# Minibinder edits against a ParB N-terminal domain-containing protein

The target is a ParB N-terminal domain-containing protein from an Alphaproteobacteria bacterium.

Target sequence: MVMEAEDFKIDDIYVPVKLKKSFEEANVEKFTDLLMADEQLAPVLIRKDPKKGFVLVKGVHRLEACREVGDVTIKGFLVQARLL

Starting binder: STKYFLIMFDGNIFIGIIKGNNIKIIYIPAGSDDQEVSVIKNQKEADKAINFIKKEFDEIVKKTKMPKEDIEEIEETIKELKKDIEKTLKKKQ

Folding the sequences together gives this model.
């Protein structure tokens, strides 16, 4: 589908336990390297939850890379649960 | 302004990005957090990238009972991406 990528405040994104369990710090460096080279990262996938607000669906290592380089926002696609 | 195309099937993610004259296709294979970035500079590279997306999609359609509505939506998105890439590449000629 044709989409708009939105800027999301990194601090507003809830990271589910499942993604935290799959997190590996070694996987962050390649994305940090891309950011330092001013290369495009794929927008992360985010869904809206009635209680938790914005919830990360995919891109936990990209999220951490953006946080480590000092970004306040990250590009993301707001996707519906049907598409997941 | 940037135009994004999102194509998702069977956990595979393809993202088309058109910004001015810059065309990129990012592939995130199912089960991966890695991204493979292809910069599209000419029609030959565009055809290769689009054909790869179509090949991966056709394999999933064969292996699964994907709803017809979902198949049609994805096919239309691929067609729109191909068309917009072609238009962008013509401006560089």
């Amino acid at each position: 589908m044709v989409m708009e990528a939105e800027d999301f405040k990194i601090d507003d994104i809830y990271v589910p336990v499942k993604l935290k369990k799959s997190f590996e710090e070694a996987n962050v460096e390649k994305f940090t390297d891309l950011l330092m080279a001013d290369e495009q990262l794929a927008p992360v996938l985010i869904r809206k939850d009635p209680k938790k607000g914005f919830v990360l669906v995919k891109g936990v290592h990209r999220l951490e890379a953006c946080r480590e380089v000092g970004d306040v926002t990250i590009k993301g696609f707001l996707v519906q649960a049907r598409l997941l | 302004s940037t135009k994004y195309f999102l194509i998702m099937f069977d956990g595979n993610i393809f993202i088309g990005i058109i910004k001015g004259n810059n065309i990129k296709i990012i592939y995130i294979p199912a089960g991966s957090d890695d991204q493979e970035v292809s910069v599209i500079k000419n029609q030959k590279e565009a055809d290769k990238a689009i054909n790869f997306i179509k090949k991966e999609f056709d394999e999933i359609v064969k292996k699964t009972k994907m709803p017809k509505e979902d198949i049609e939506e994805i096919e239309e998105t691929i067609k729109e991406l191909k068309k917009d890439i072609e238009k962008t590449l013509k401006k560089k000629q």

All structures and binding effects reported here are predicted, not measured.

## The binder's sheet and the loop at positions 32–35

The first mutant combines binder edits L6K, I28M and S32W. L6 pairs its backbone with target M1 and packs against target M3 and F77. I28 grazes target A42, K58 and R62, while S32's backbone hydrogen-bonds to that lysine. Swap in all three and predicted binding is far weaker. No reliable complex emerges; a charge in a nonpolar patch is one possible cause. The starting design remains the current lead.

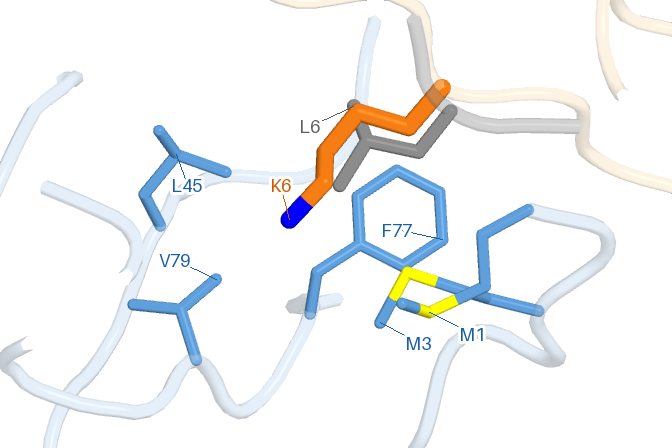
L6K near target M1, M3 and F77, with the old side chain gray, the new one orange and target residues blue. Dashes in these pictures mark polar contacts in a single prediction; the text counts only contacts that most of the models share.

The next mutant carries L6P, M8I and I15T. Alongside L6, M8 rests on target L83, and I15 on target A42 and F77. After these edits, predicted affinity is much lower. The binder's placement is uncertain. Proline lacks a backbone NH for strand pairing and threonine offers less nonpolar surface, so either could contribute.

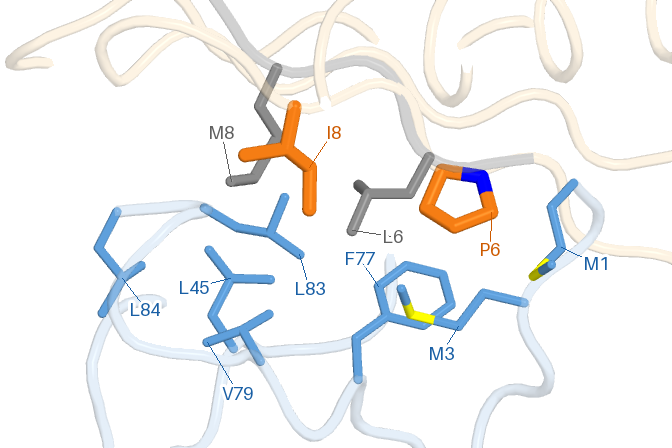
L6P and M8I near target M1, M3, F77 and L83.

I13R, D33E and E80Y come together. I13 packs against target K58, and E80 brushes target V2. D33 contacts target G59, hydrogen-bonds to target H61 and forms a salt bridge with target R62. The computed effect on binding is destabilizing. E33 keeps a hydrogen bond to H61 but loses the salt bridge, while R13 puts positive charge near R62. Both plausibly suit this basic patch poorly.

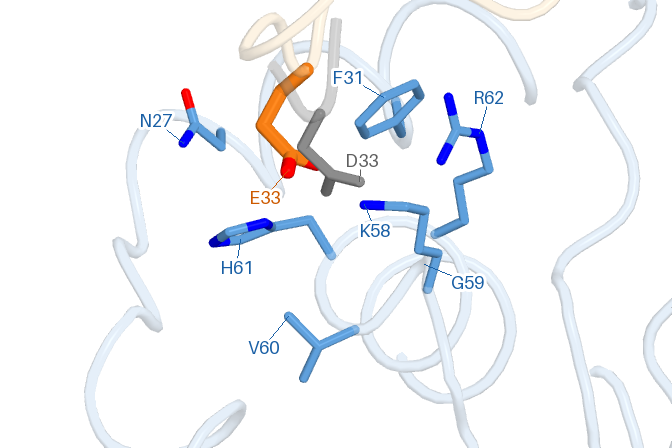
D33E beside target G59, H61 and R62.

I13V shortens the side chain lying against target K58. It leaves predicted binding essentially unchanged. V13 keeps that contact and adds target L45, suggesting that either branched nonpolar residue fits.

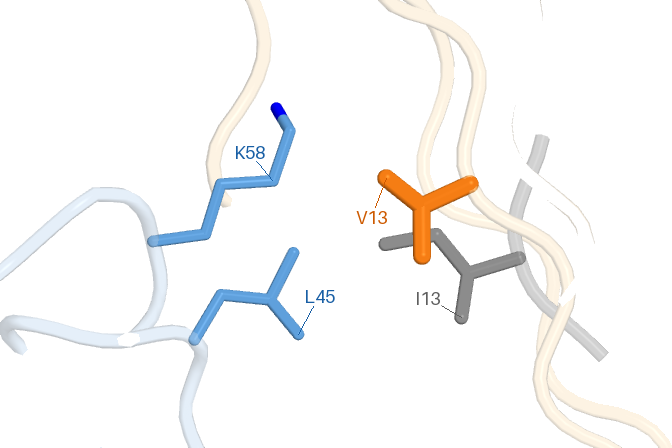
I13V with target L45 and K58.

I28V trims the residue that skims target A42, K58 and R62. Here, modelled binding gets much better, and the mutant becomes the current lead. V28 lightly touches only A42 and K58. Elsewhere, binder K24 meets target Q40, and binder E73 loses its salt bridge to target R82. Relief of crowding is possible, but the contacts do not explain so large a gain.

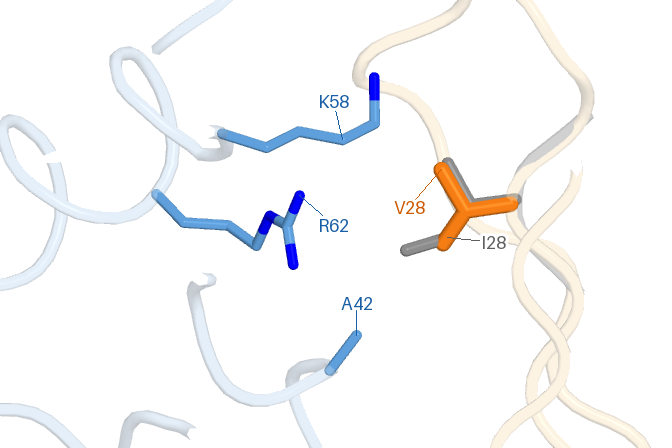
I28V near target A42, K58 and R62.

S32T alters the loop residue whose backbone bonds to target K58. With threonine swapped in, the binder is predicted to bind about as well as the current lead. The bond persists, probably because it needs only the main chain. The edit is not kept.

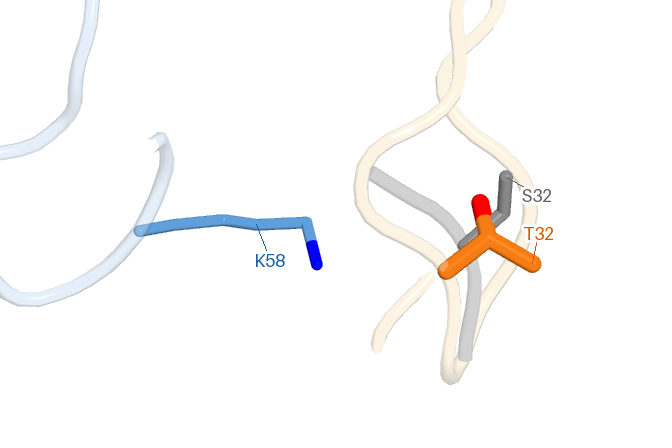
S32T beside target K58.

## Strand 3, helix 2 and the target's N-terminus

The next mutant combines I26Y, E73T and E80D. I26 sits against target A42, while the glutamates only graze the target, E73 at M1 and R82 and E80 at V2. After these edits, predicted affinity is higher, and all three enter the current lead. Y26 spreads across target Q40, L41 and A42 and hydrogen-bonds to the Q40 backbone. T73 and D80 remain peripheral, making tyrosine the likeliest contributor, although this mutant does not isolate it.

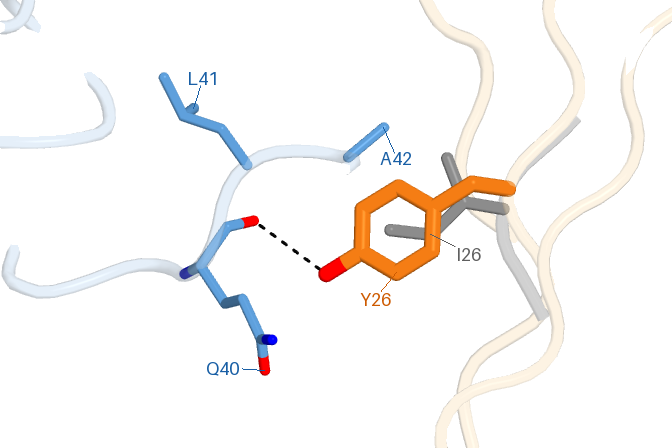
I26Y against target Q40, L41 and A42.

L6P, Y26I and E76K follow. L6 now covers target L45 as well as M3 and F77, Y26 spans target Q40–A42, and E76 has no lasting contact. The combination is computed to be strongly destabilizing for binding. P6 loses the backbone bond to target M1, and I26 retains only A42. These losses probably matter more than K76's glancing contact with M1.

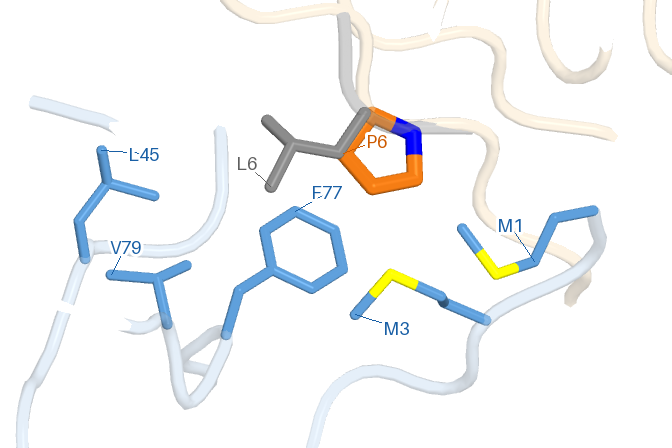
L6P near target M1, M3, L45 and F77.

S32T returns with T77Y and D80Y. S32 bonds to target K58, T77 packs against target M1 and hydrogen-bonds to its backbone, and D80 skims target V2. Together, the edits weaken predicted binding. Y77 keeps the packing but loses the hydrogen bond, Y80 finds no steady partner, and binder D70 loses its salt bridge to target R82. Since S32T alone was neutral, the tyrosines are the likelier cause.

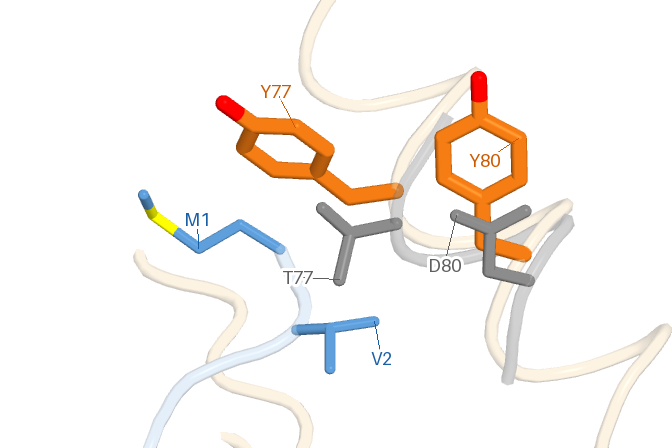
T77Y and D80Y near target M1 and V2.

Y4F, F5L and V28S are tested together. Y4 pairs its backbone with target M3 and packs against target A5, P43 and F77. F5 covers target V2, and V28 lies at the fringe of target K58 and R62. For this mutant, modelled binding gets much worse. F4 and L5 preserve their contacts, and S28 gains a hydrogen bond to K58, but binder Y26 loses its packing against target Q40 and L41. Serine may support strand 3 less well than valine, though the edits cannot be separated.

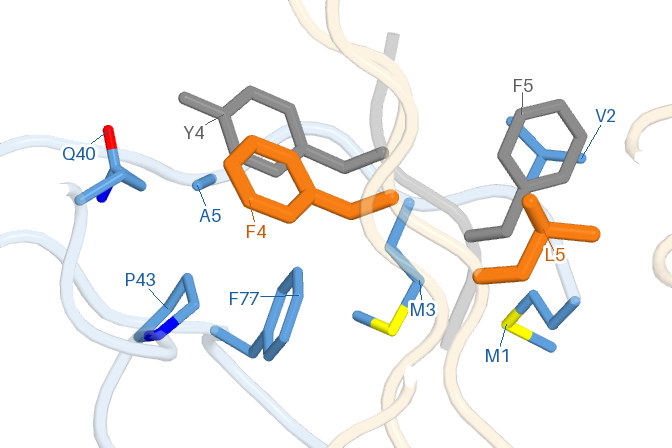
Y4F and F5L with target V2, M3, A5, P43 and F77.

## The target's Q40–A42 loop

Y26K replaces the ring that lies across target Q40–A42 and bonds to the Q40 backbone. Swap in lysine and the binder is expected to be far weaker. K26 still makes that hydrogen bond but packs only against A42, and binder I17 loses contact with Q40. The bond alone appears insufficient without broad packing.

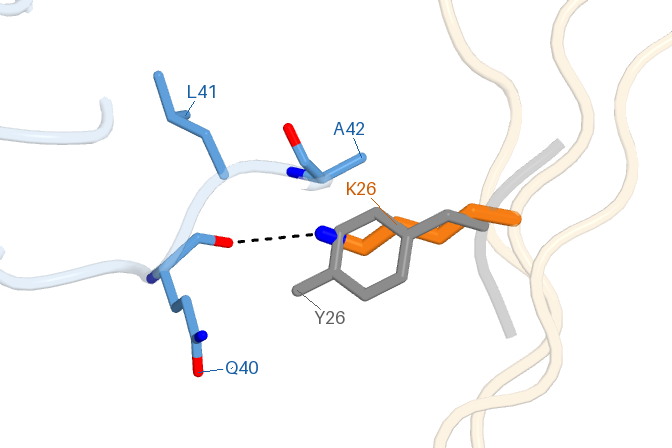
Y26K beside target Q40, L41 and A42.

Q35I changes a loop residue that leans on target F31 and hydrogen-bonds to the backbone of target A42. After this edit, predicted affinity is much lower. I35 still touches F31, but its side chain cannot form the hydrogen bond, and binder L6 and M8 lose contact with target L45. Glutamine's amide probably helps seat the whole sheet.

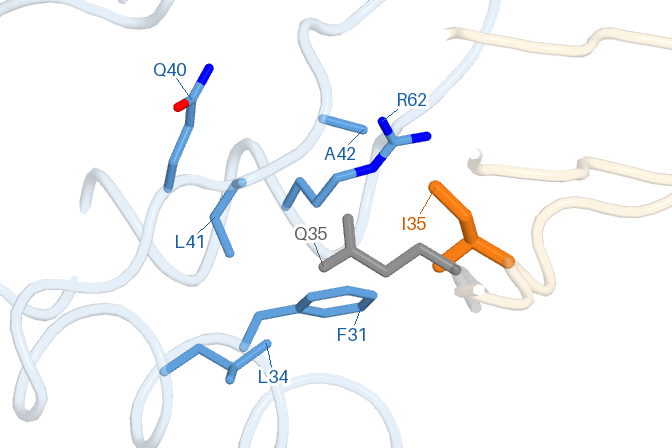
Q35I among target F31, L41 and A42.

## Strand 1 and the adjoining sheet

L6F enlarges the side chain against target M3, L45 and F77. Its computed effect on binding is about neutral, and it is not retained. F6 preserves the backbone pairing with target M1 and also reaches target V79, while binder M8 loses target L45. The patch seems to accept a larger nonpolar group without rewarding it.

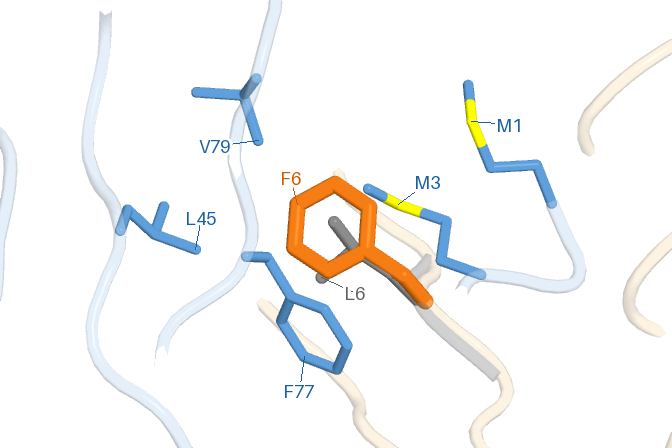
L6F with target M1, M3, L45, F77 and V79.

The next mutant joins L6P, M8I and Y26I. L6 pairs with target M1, M8 covers target L45, L83 and L84, and Y26 lies along target Q40–A42. The set sharply weakens predicted binding. No dependable binding geometry is found, plausibly because both strand pairing and tyrosine packing are disrupted. M8I's share is unknown.

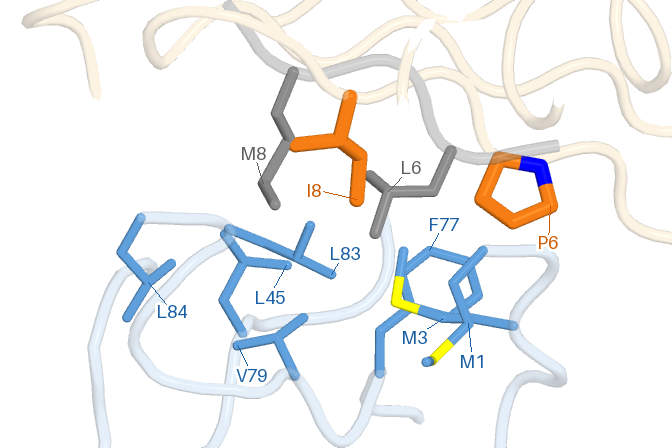
L6P and M8I near target M1, L45, L83 and L84.

L6P and Y26I appear again, now with D10G. L6 and Y26 meet the target's N-terminus and Q40 loop, respectively, whereas D10 has no persistent partner. Modelled binding again gets far worse. The complex cannot be placed with confidence. The same pair fared badly without D10G, so glycine is not needed to explain the result.

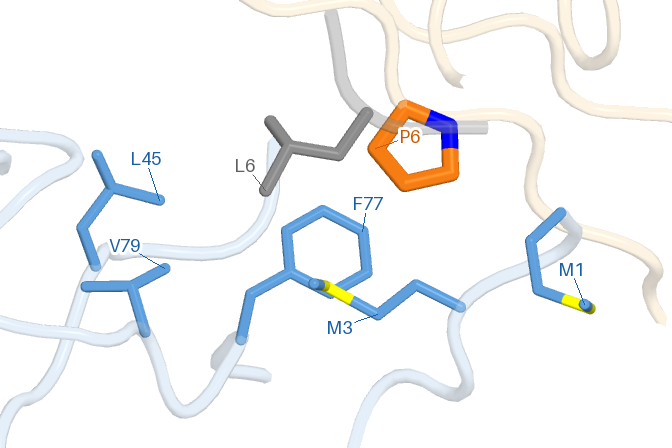
L6P beside target M1, M3 and F77.

F5H exchanges the ring resting on target V2. With histidine in place, predicted binding roughly matches the current lead, which stays. H5 keeps the contact, suggesting that this position tolerates a more polar ring.

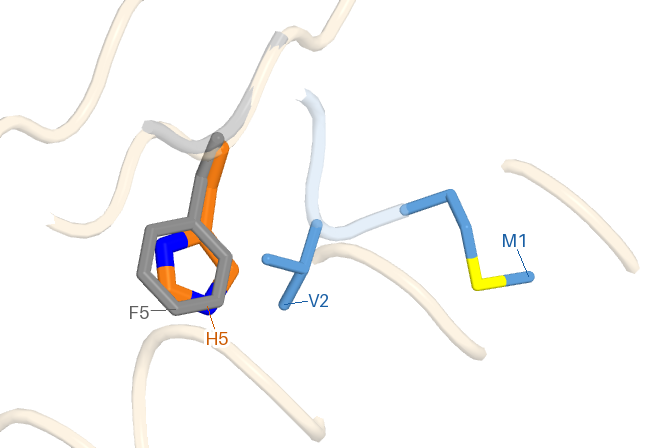
F5H near target M1 and V2.

L6G, I17A and Y26Q alter all three strands. L6 packs against target M3, L45 and F77, I17 against target Q40 and P43, and Y26 against target Q40–A42. After these edits, predicted affinity is far lower. The prediction settles on no clear arrangement. Each edit removes nonpolar surface, which probably leaves the sheet too little to pack with.

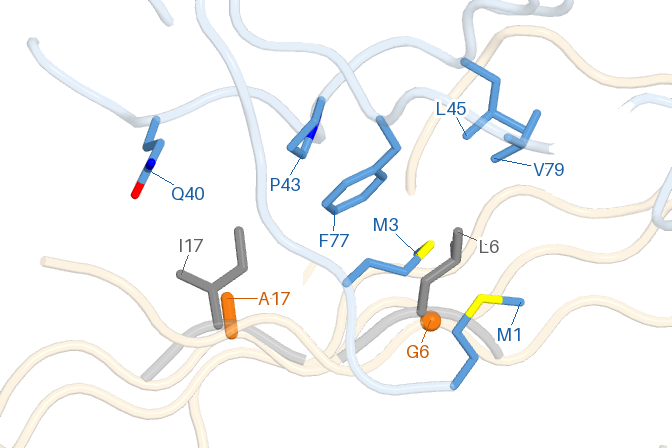
L6G and I17A near target M3, Q40, P43, L45 and F77.

Y26G removes the side chain covering target Q40–A42. The edit is computed to destabilize binding severely. G26 makes no steady contact, binder I17 loses target Q40, and binder D33 loses its salt bridge to target R62. Tyrosine likely supports neighboring contacts as well as its own.

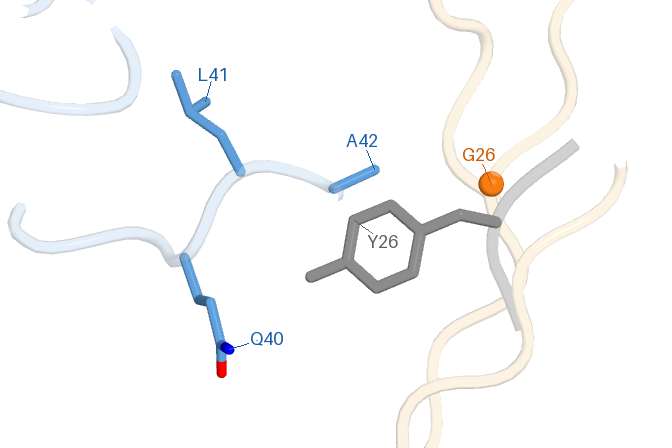
Y26G beside target Q40, L41 and A42.

## What the target wants from a binder

The best design carries I26Y, I28V, E73T and E80D. It is predicted to bind far better than the start, with a confidently modelled interface.

Final binder: STKYFLIMFDGNIFIGIIKGNNIKIYYVPAGSDDQEVSVIKNQKEADKAINFIKKEFDEIVKKTKMPKEDIETIEETIKDLKKDIEKTLKKKQ

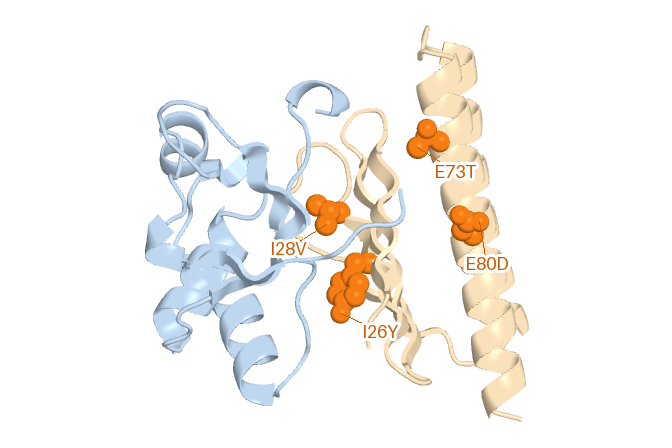
The final complex, with the target pale blue, the binder pale orange and side chains that differ from the start as orange spheres.

The predictions favor a binder strand that pairs with target M1 and M3 through positions 6 and 4. Position 6 suits leucine or phenylalanine, while binder Y4, M8, I13, I15 and I17 extend the packing around target P43, L45, F77 and L83. On strand 3, they favor tyrosine at 26, for both packing and a hydrogen bond along target Q40–A42, and compact valine at 28.

Polar contacts complete the modelled interface: binder D33 with target G59–R62, binder D34 with target K30, binder Q35 with the target's A42 backbone, binder T77 with the target's M1 backbone, and binder D70 with target R82. Binder positions 5, 13 and 32 tolerate histidine, valine and threonine, respectively.

The predictions argue against lysine or glycine at 26, isoleucine at 35, and isoleucine in place of valine at 28. Less certainly, because these edits came only in combinations, they disfavor proline, glycine or lysine at 6, arginine at 13, serine at 28, glutamate at 33 and tyrosine at 77 or 80.